# Side-chain substitutions in a nanobody against a bacterial coiled-coil protein

The target was a coiled coil domain-containing protein from Pseudomonadota.

Target sequence: MTDKEAYLQKMQAKLDEWDADINALKAKMSGASADAKIELNKQVESLESERNEMKQKYEELKSASGDAWKDMRDGMEAAWSRVADSFKKASDRFK

Starting nanobody, numbered sequentially along the chain: QVQLQESGGGLVQPGGSLRLSCAASGFDFSVDIFSWVRQAPGEGREWVSTIRLVLGRIYYADSVEGRFTIARDNVKNTLYLLMDSLKSDDTAVYYCARLDFPGGNFYPAYWGQGTQVTVSS

The two are predicted to dock like this:
């Protein structure tokens, strides 16, 4: 297995985790109150947007020639750390 | 009415432990996203930890990982922050916040009055 193939497997595992999380949120909507369904749908839409962005980057990396995938890997590693950054930014929005 | 109430703060020596509580009322605790955030005197707010309750996913700031633990009690509708190995840099008012995320960005929609933690010898 090449280093590129190993990294693609890591990305696919992450996409599978997001798909599982999306499905868990959708399953929780069954039997939820109207307000809870609205909140859960916001969470689903947010995760779907993040998953779709990663899927696009996965396909771009998979099709990359030579060593170009390594620069793309570095950009994706920064994107994966964004969850913590999102929470840090929220803390600045206290009024 | 939606309310969050923090408690459990106090004065503790370095190396000590505290358990903070965040009692939630007026919303469905089991589907929301909550954060602990702290503010030291004269400083901006610092993110500490987040839990996504439906997913059971927990995130910690690097400065507290390994020392702080977020936990929950769905029967009491209460979130906890277990703080171990406390240092003077942990001195702050600690807030619990329910997050919303309009436009894909997290925003603290509700928070309490805070509870003071002071780490001093």
């Amino acid at each position: 297995m090449t280093d590129k193939e190993a990294y693609l497997q890591k990305m696919q595992a992450k996409l599978d985790e997001w798909d599982a999380d999306i499905n868990a949120l959708k399953a929780k909507m069954s039997g939820a109150s109207a307000d809870a369904k609205i909140e859960l749908n916001k969470q689903v839409e947010s995760l779907e947007s993040e998953r779709n962005e990663m899927k696009q980057k996965y396909e771009e990396l998979k099709s990359a020639s030579g060593d170009a995938w390594k620069d793309m890997r570095d950009g994706m590693e920064a994107a994966w750390s964004r969850v913590a950054d999102s929470f840090k930014k929220a803390s600045d929005r206290f009024k | 009415q939606v309310q969050l109430q923090e408690s459990g703060g106090g004065l503790v020596q370095p190396g000590g432990s505290l358990r903070l509580s965040c009692a939630a009322s007026g919303f469905d605790f089991s589907v929301d996203i909550f954060s602990w955030v702290r503010q030291a005197p004269g400083e901006g707010r610092e993110w500490v930890s987040t839990i996504r309750l439906v997913l059971g996913r927990i995130y910690y700031a690097d400065s507290v990982e390994g020392r702080f633990t977020i936990a929950r009690d769905n029967v009491k509708n209460t979130l906890y922050l277990l703080m171990d190995s406390l240092k003077s840099d942990d001195t702050a008012v600690y807030y619990c916040a329910r997050l919303d995320f309009p436009g894909g960005n997290f925003y603290p929609a509700y928070w309490g009055q805070g509870t003071q933690v002071t780490v001093s010898s």

All structures and binding effects described here were computed, not measured.

## Variant 1: I33H+F106L

I33H+F106L was computed to be strongly unfavorable. In the starting nanobody, I33 in CDR1 lay against target Q43, while F106 in CDR3 covered target S86 and F87 and made a backbone hydrogen bond to R93. The variant could not be placed reliably on the target. Either a polar ring at 33 or the loss of an aromatic ring at 106 could have been responsible.

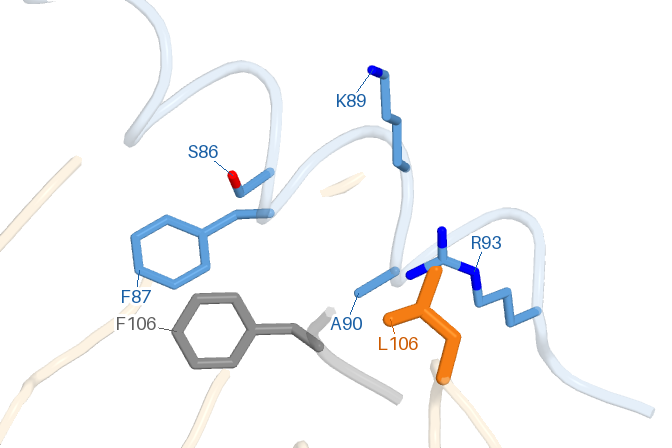
F106L overlaid on the parent's pose, with the old side chain gray, the new one orange and target residues, including S86, F87 and R93, blue. In every panel, a dashed line is a polar contact in that particular model; the text goes by what most predictions agree on, which may be fewer bonds.

## Variant 2: Y59M+R98I+F101V

Y59M+R98I+F101V ranked far worse than the parent sequence. Y59 in CDR2 had rested on target V83 and F87. In CDR3, R98 had formed a salt bridge with target E39, and F101 had lain across target K42, Q43 and S46. No dependable binding mode emerged, and the cost of removing the rings could not be separated from that of removing the charge.

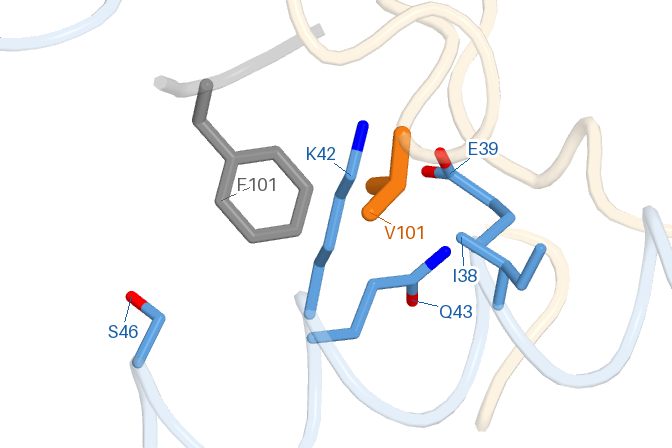
F101V superimposed on the parent's pose, near target K42, Q43 and S46.

## Variant 3: F101Y+F106W

The predicted effect of F101Y+F106W was positive, and this variant became the parent sequence. Y101 kept target K42 and S46 and exchanged Q43 for E45. W106 preserved the phenylalanine's contacts, including the backbone hydrogen bond, and also reached target S46. Elsewhere, binder N105 settled against target R93, and binder V31 lost target K28.

Both substitutions retained an aromatic face while adding a polar group, which plausibly suited a surface lined with serines and charged residues. Either could have supplied the gain.

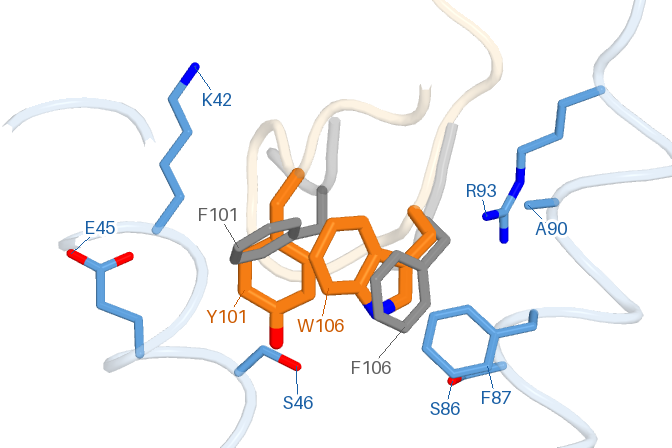
F101Y and F106W with target K42, E45, S46, S86, F87 and R93.

## Variant 4: S30E+V31I+I33V

S30E+V31I+I33V, all in CDR1, ranked better and was carried forward. I31 retained the packing against target A36 and L40 and the backbone hydrogen bond to Q43, and the larger side chain also reached E39. V33 met target Q43 as isoleucine had, while position 30 made no persistent contact before or after. Binder V54 lost target K28. A closer fit of the β-branched residues at 31 and 33 was a reasonable explanation, although neither was tested alone.

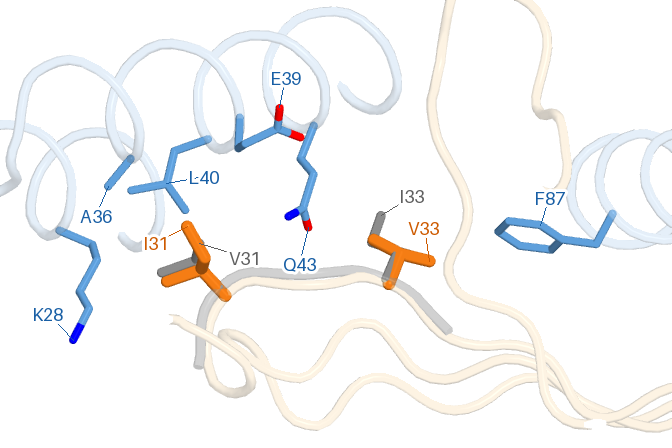
V31I and I33V beside target A36, E39, L40 and Q43.

## Variant 5: V33L+L55F

V33L+L55F was expected to hurt binding severely. V33 had contacted target Q43, and L55 in CDR2 had sat against target D21 and L25. The variant yielded no trustworthy model of the complex. Both side chains grew, so crowding was possible, but there were no new contacts with which to check that idea.

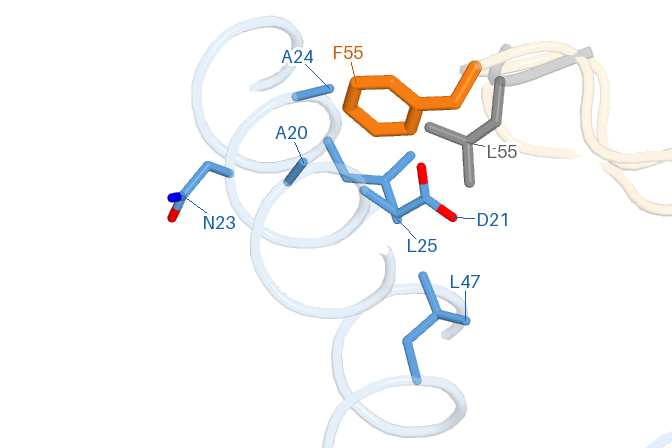
L55F laid onto the parent's pose, near target D21, A24 and L25.

## Variant 6: D28F

D28F was computed to be roughly neutral and was not kept. This CDR1 aspartate had only grazed target A36, whereas phenylalanine packed against D35, A36 and E39. Binder V54 gained target K28 and L40, while binder I31 lost target E39. Removing a negative charge near acidic residues and adding packing looked sensible, and the contacts did not explain the lack of benefit.

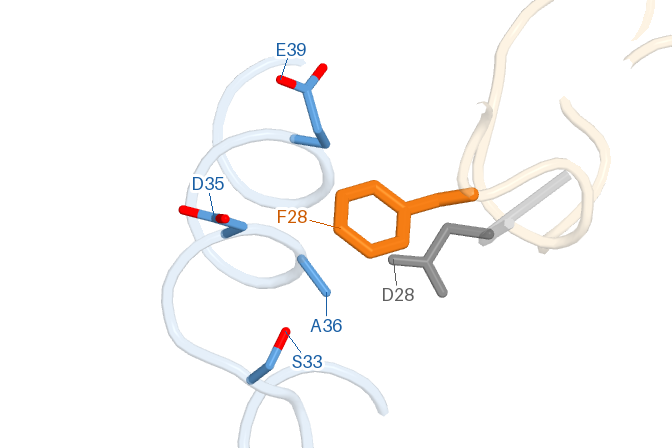
D28F with target S33, D35, A36 and E39.

## Variant 7: Y59F+P108L

Y59F+P108L had a large negative predicted effect. F59 still covered target V83 and F87, but the CDR3 residue at 108 shifted from target R93 and F94 to A90 and S91. Binder V37, A97 and W111 all lost target F94 as well. New contacts from binder E30 and V54 to target K28 did not compensate.

The rigid proline may have helped CDR3 and the framework form a hydrophobic cradle around target F94, although the missing hydroxyl at 59 could also have mattered.

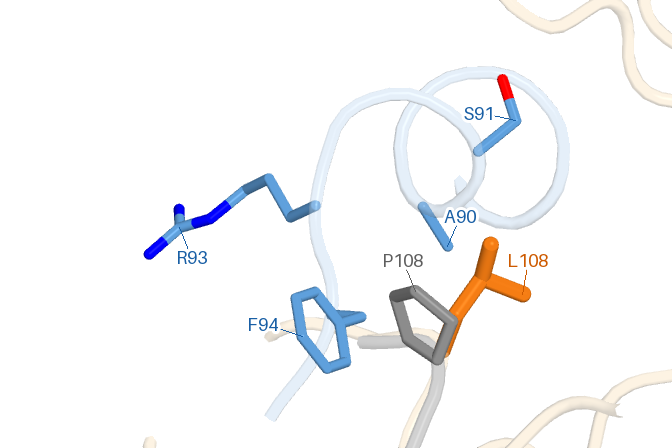
P108L with target A90, S91, R93 and F94.

## Variant 8: R57K+Y101D+P108D

Against the parent sequence, R57K+Y101D+P108D ranked much worse. K57 in CDR2 kept the arginine's salt bridge to target D21 and added one to E17. Neither aspartate held a lasting contact, so the packing supplied by Y101 and P108 disappeared. Binder R52 lost its polar bonds to target S46 and E50, and target F94 lost binder V37 while gaining W106. The short, charged aspartates seemed likelier causes than the lysine.

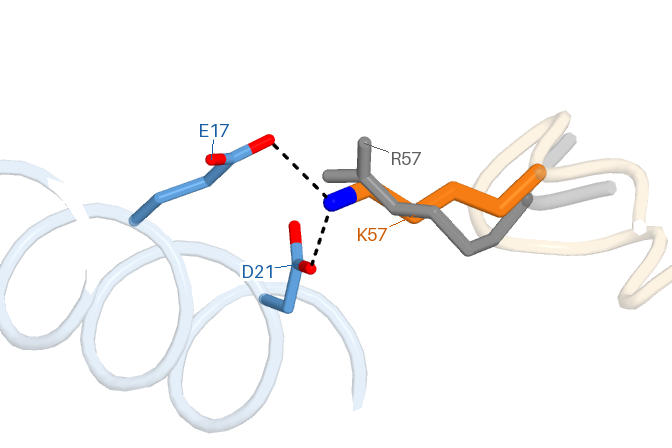
R57K beside target E17 and D21.

## Variant 9: V54L

V54L was expected to help, and it joined the parent sequence. Valine at this CDR2 position had contacted target L25, and leucine reached both L25 and K28. Binder I31 also gained target K28. Lysine has a long aliphatic stem that can serve as a hydrophobic surface, and the extra reach of leucine probably made better use of it.

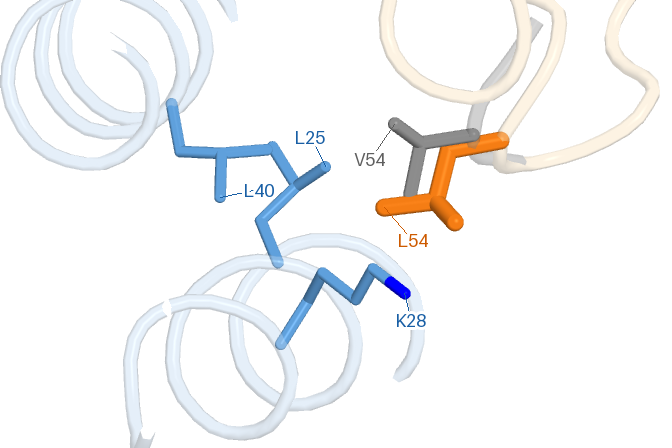
V54L with target L25, K28 and L40.

## Variant 10: I31L+D100N+N105Y

I31L+D100N+N105Y was computed to be highly unfavorable. L31 merely brushed target A36, giving up the isoleucine's broad packing and its backbone hydrogen bond to Q43. In CDR3, N100 removed a like-charge approach to target E39 but sacrificed the salt bridge to K42. Y105 lay against target R93 much as asparagine had.

Binder V33 also lost target Q43, and binder R52 lost target E50. This suggested a wider loosening that outweighed any relief of repulsion.

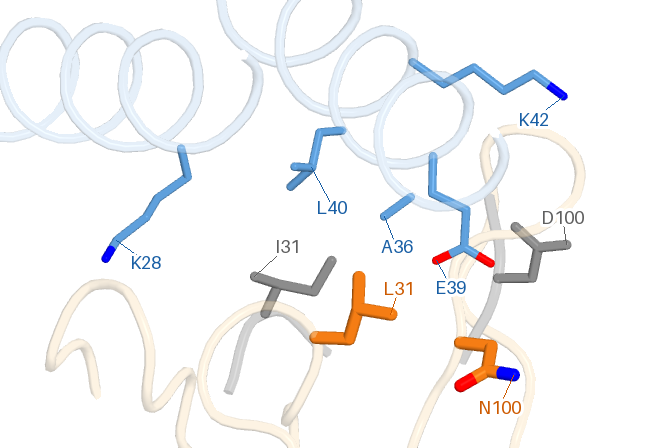
I31L and D100N with target K28, A36, E39, L40 and K42.

## Variant 11: R52K+L54P+R98S

The predicted effect of R52K+L54P+R98S was strongly negative. R52 in CDR2 had hydrogen-bonded to target S46, leaned on L47 and paired with E50. Binder L54 had covered target L25 and K28, and binder R98 had paired with target E39. The variant's placement was too uncertain to interpret. Proline might have distorted CDR2, and serine could not have replaced the salt bridge at 98.

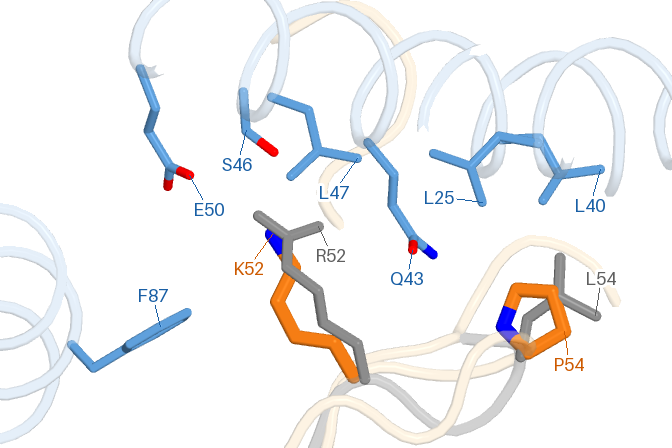
R52K and L54P overlaid on the parent's pose, with target L25, S46, L47 and E50.

## Variant 12: Y101F+Y107D

Y101F+Y107D ranked far worse. F101 kept target K42 and S46 but lost E45. Further along CDR3, D107 replaced the tyrosine's packing against target R93 with a salt bridge. Binder N105 lost that arginine too, and binder I31 lost target E39. An exposed ion pair may have been a poor exchange for an aromatic face against arginine, though the reversion at 101 could have shared the cost.

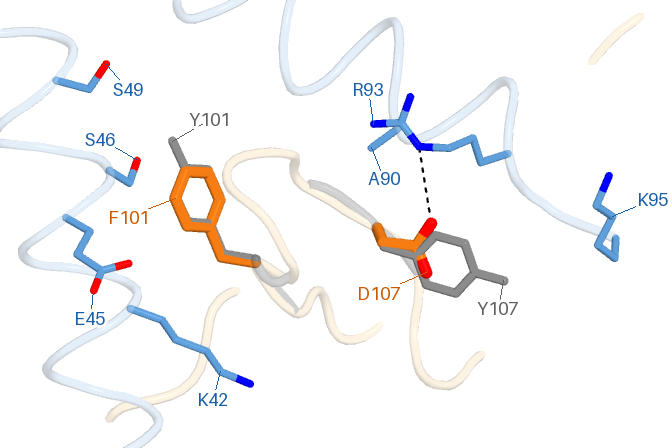
Y101F and Y107D with target K42, E45, S46 and R93.

## Variant 13: R98N+W106V

R98N+W106V was expected to hurt considerably. It removed the charge that paired with target E39 and the indole that spanned target S46, S86 and F87, and no convincing complex was obtained. This echoed the earlier losses of R98 or of the ring at 106, although each had come with other substitutions.

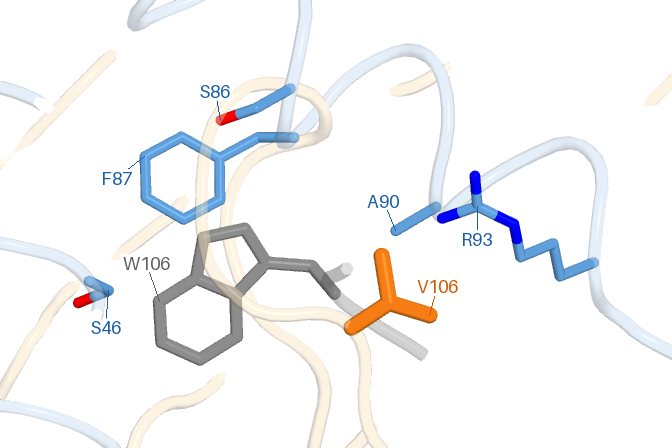
W106V superimposed on the parent's pose, near target S46, S86, F87 and R93.

## Variant 14: D32Y+L55R+Y101D

For D32Y+L55R+Y101D, the predicted effect was large and negative. Y32 in CDR1 replaced a like-charge approach to target E39 with packing. R55 gave up target L25, instead contacting E17 and forming a salt bridge with D21. D101 again found no stable partner, and binder I31, V33 and R52 lost target A36, Q43 and L47, respectively.

Some packing was gained around target D21, L25 and K28, but it apparently could not offset these losses. Aspartate at 101 may also have been repelled by target E45.

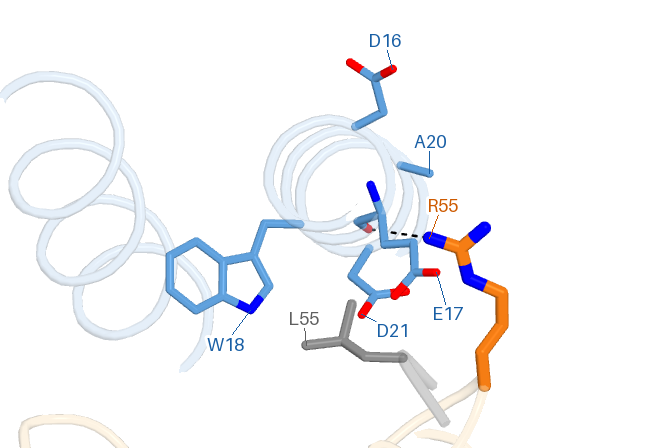
L55R with the parent laid onto the variant's pose, near target E17, W18 and D21.

## Variant 15: R57Y

On its own, R57Y was computed to be very unfavorable. R57 had formed a salt bridge with target D21, and with tyrosine there the nanobody had no well-defined position on the target. This single substitution tied the loss directly to position 57. The acidic patch probably called for a positive charge, which lysine had also supplied, though a poor fit of the ring remained possible.

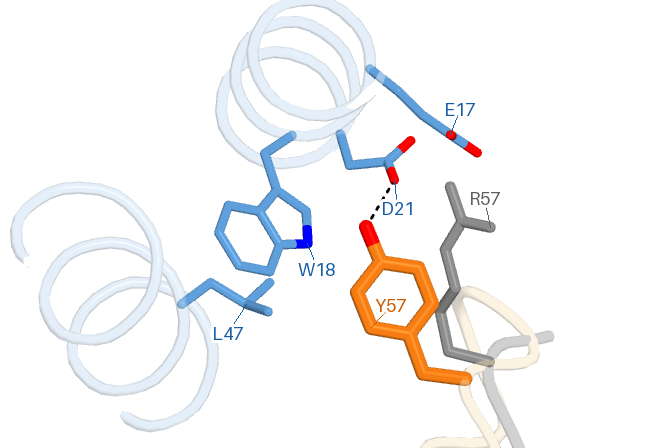
R57Y with target E17, W18, D21 and L47.

## Variant 16: N105E

N105E ranked about level with the parent sequence, which stayed unchanged. Glutamate preserved the packing against target R93 and added a salt bridge to it, while binder R57 gained one to target E17. The cost of stripping water from the charged groups may have cancelled their attraction.

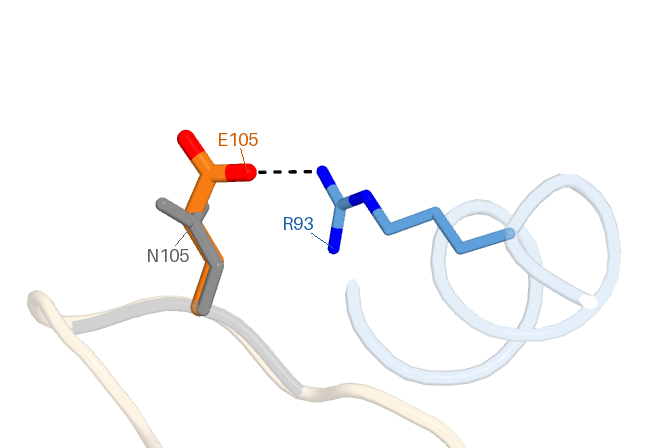
N105E beside target R93.

## Variant 17: R52W

R52W was computed to be favorable and was retained. Tryptophan gave up the arginine's hydrogen bond to target S46 and salt bridge to E50. It kept target L47, packed against Q43 and F87, and hydrogen-bonded to Q43. Binder V33 switched from target Q43 to F87, and binder R57 added packing and a salt bridge with target E17.

The indole seemed better suited to the hydrophobic surface formed by target L47 and F87, where it could span two helical segments and still make a polar bond.

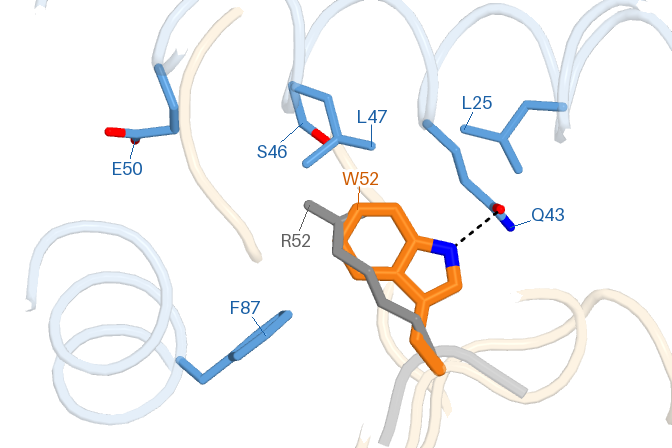
R52W with target Q43, S46, L47, E50 and F87.

## What the predictions favored

The best design was variant 17, which carried S30E+V31I+I33V+R52W+V54L+F101Y+F106W. It ranked far better than the starting nanobody, and its interface was modelled with confidence.

Final sequence: QVQLQESGGGLVQPGGSLRLSCAASGFDFEIDVFSWVRQAPGEGREWVSTIWLLLGRIYYADSVEGRFTIARDNVKNTLYLLMDSLKSDDTAVYYCARLDYPGGNWYPAYWGQGTQVTVSS

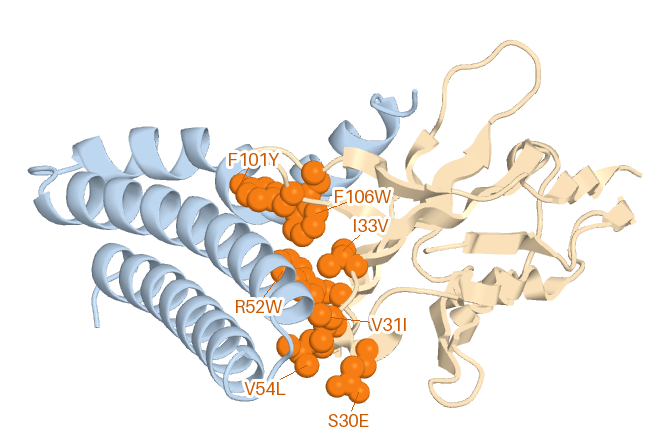
The whole final complex, with the target pale blue, the nanobody pale orange and the side chains that differ from the start as orange spheres.

The predictions favored a binder that enclosed target F87 and F94 in aromatic and aliphatic side chains. Binder V33, W47, T50, W52, Y59, L99 and W106 surrounded F87, while binder V37, R45, A97, P108 and W111 met F94, so the framework carried part of the interface. The clearest preferences, each isolated by a single substitution, were tryptophan at 52, leucine at 54 against target L25 and K28, and arginine over tyrosine at 57, facing target E17 and D21.

Combined substitutions pointed more tentatively to β-branched residues at binder positions 31 and 33, leucine at 55, aromatics at 101, 106 and 107, and proline at 108. They also supported keeping binder R98 and D100 opposite target E39 and K42.

The predictions disfavored variants that replaced the CDR3 rings with aliphatic residues or aspartate, or that disturbed the packing around target F94. Extra contacts alone, whether from phenylalanine at binder position 28 or a salt bridge at 105, brought no expected gain in binding.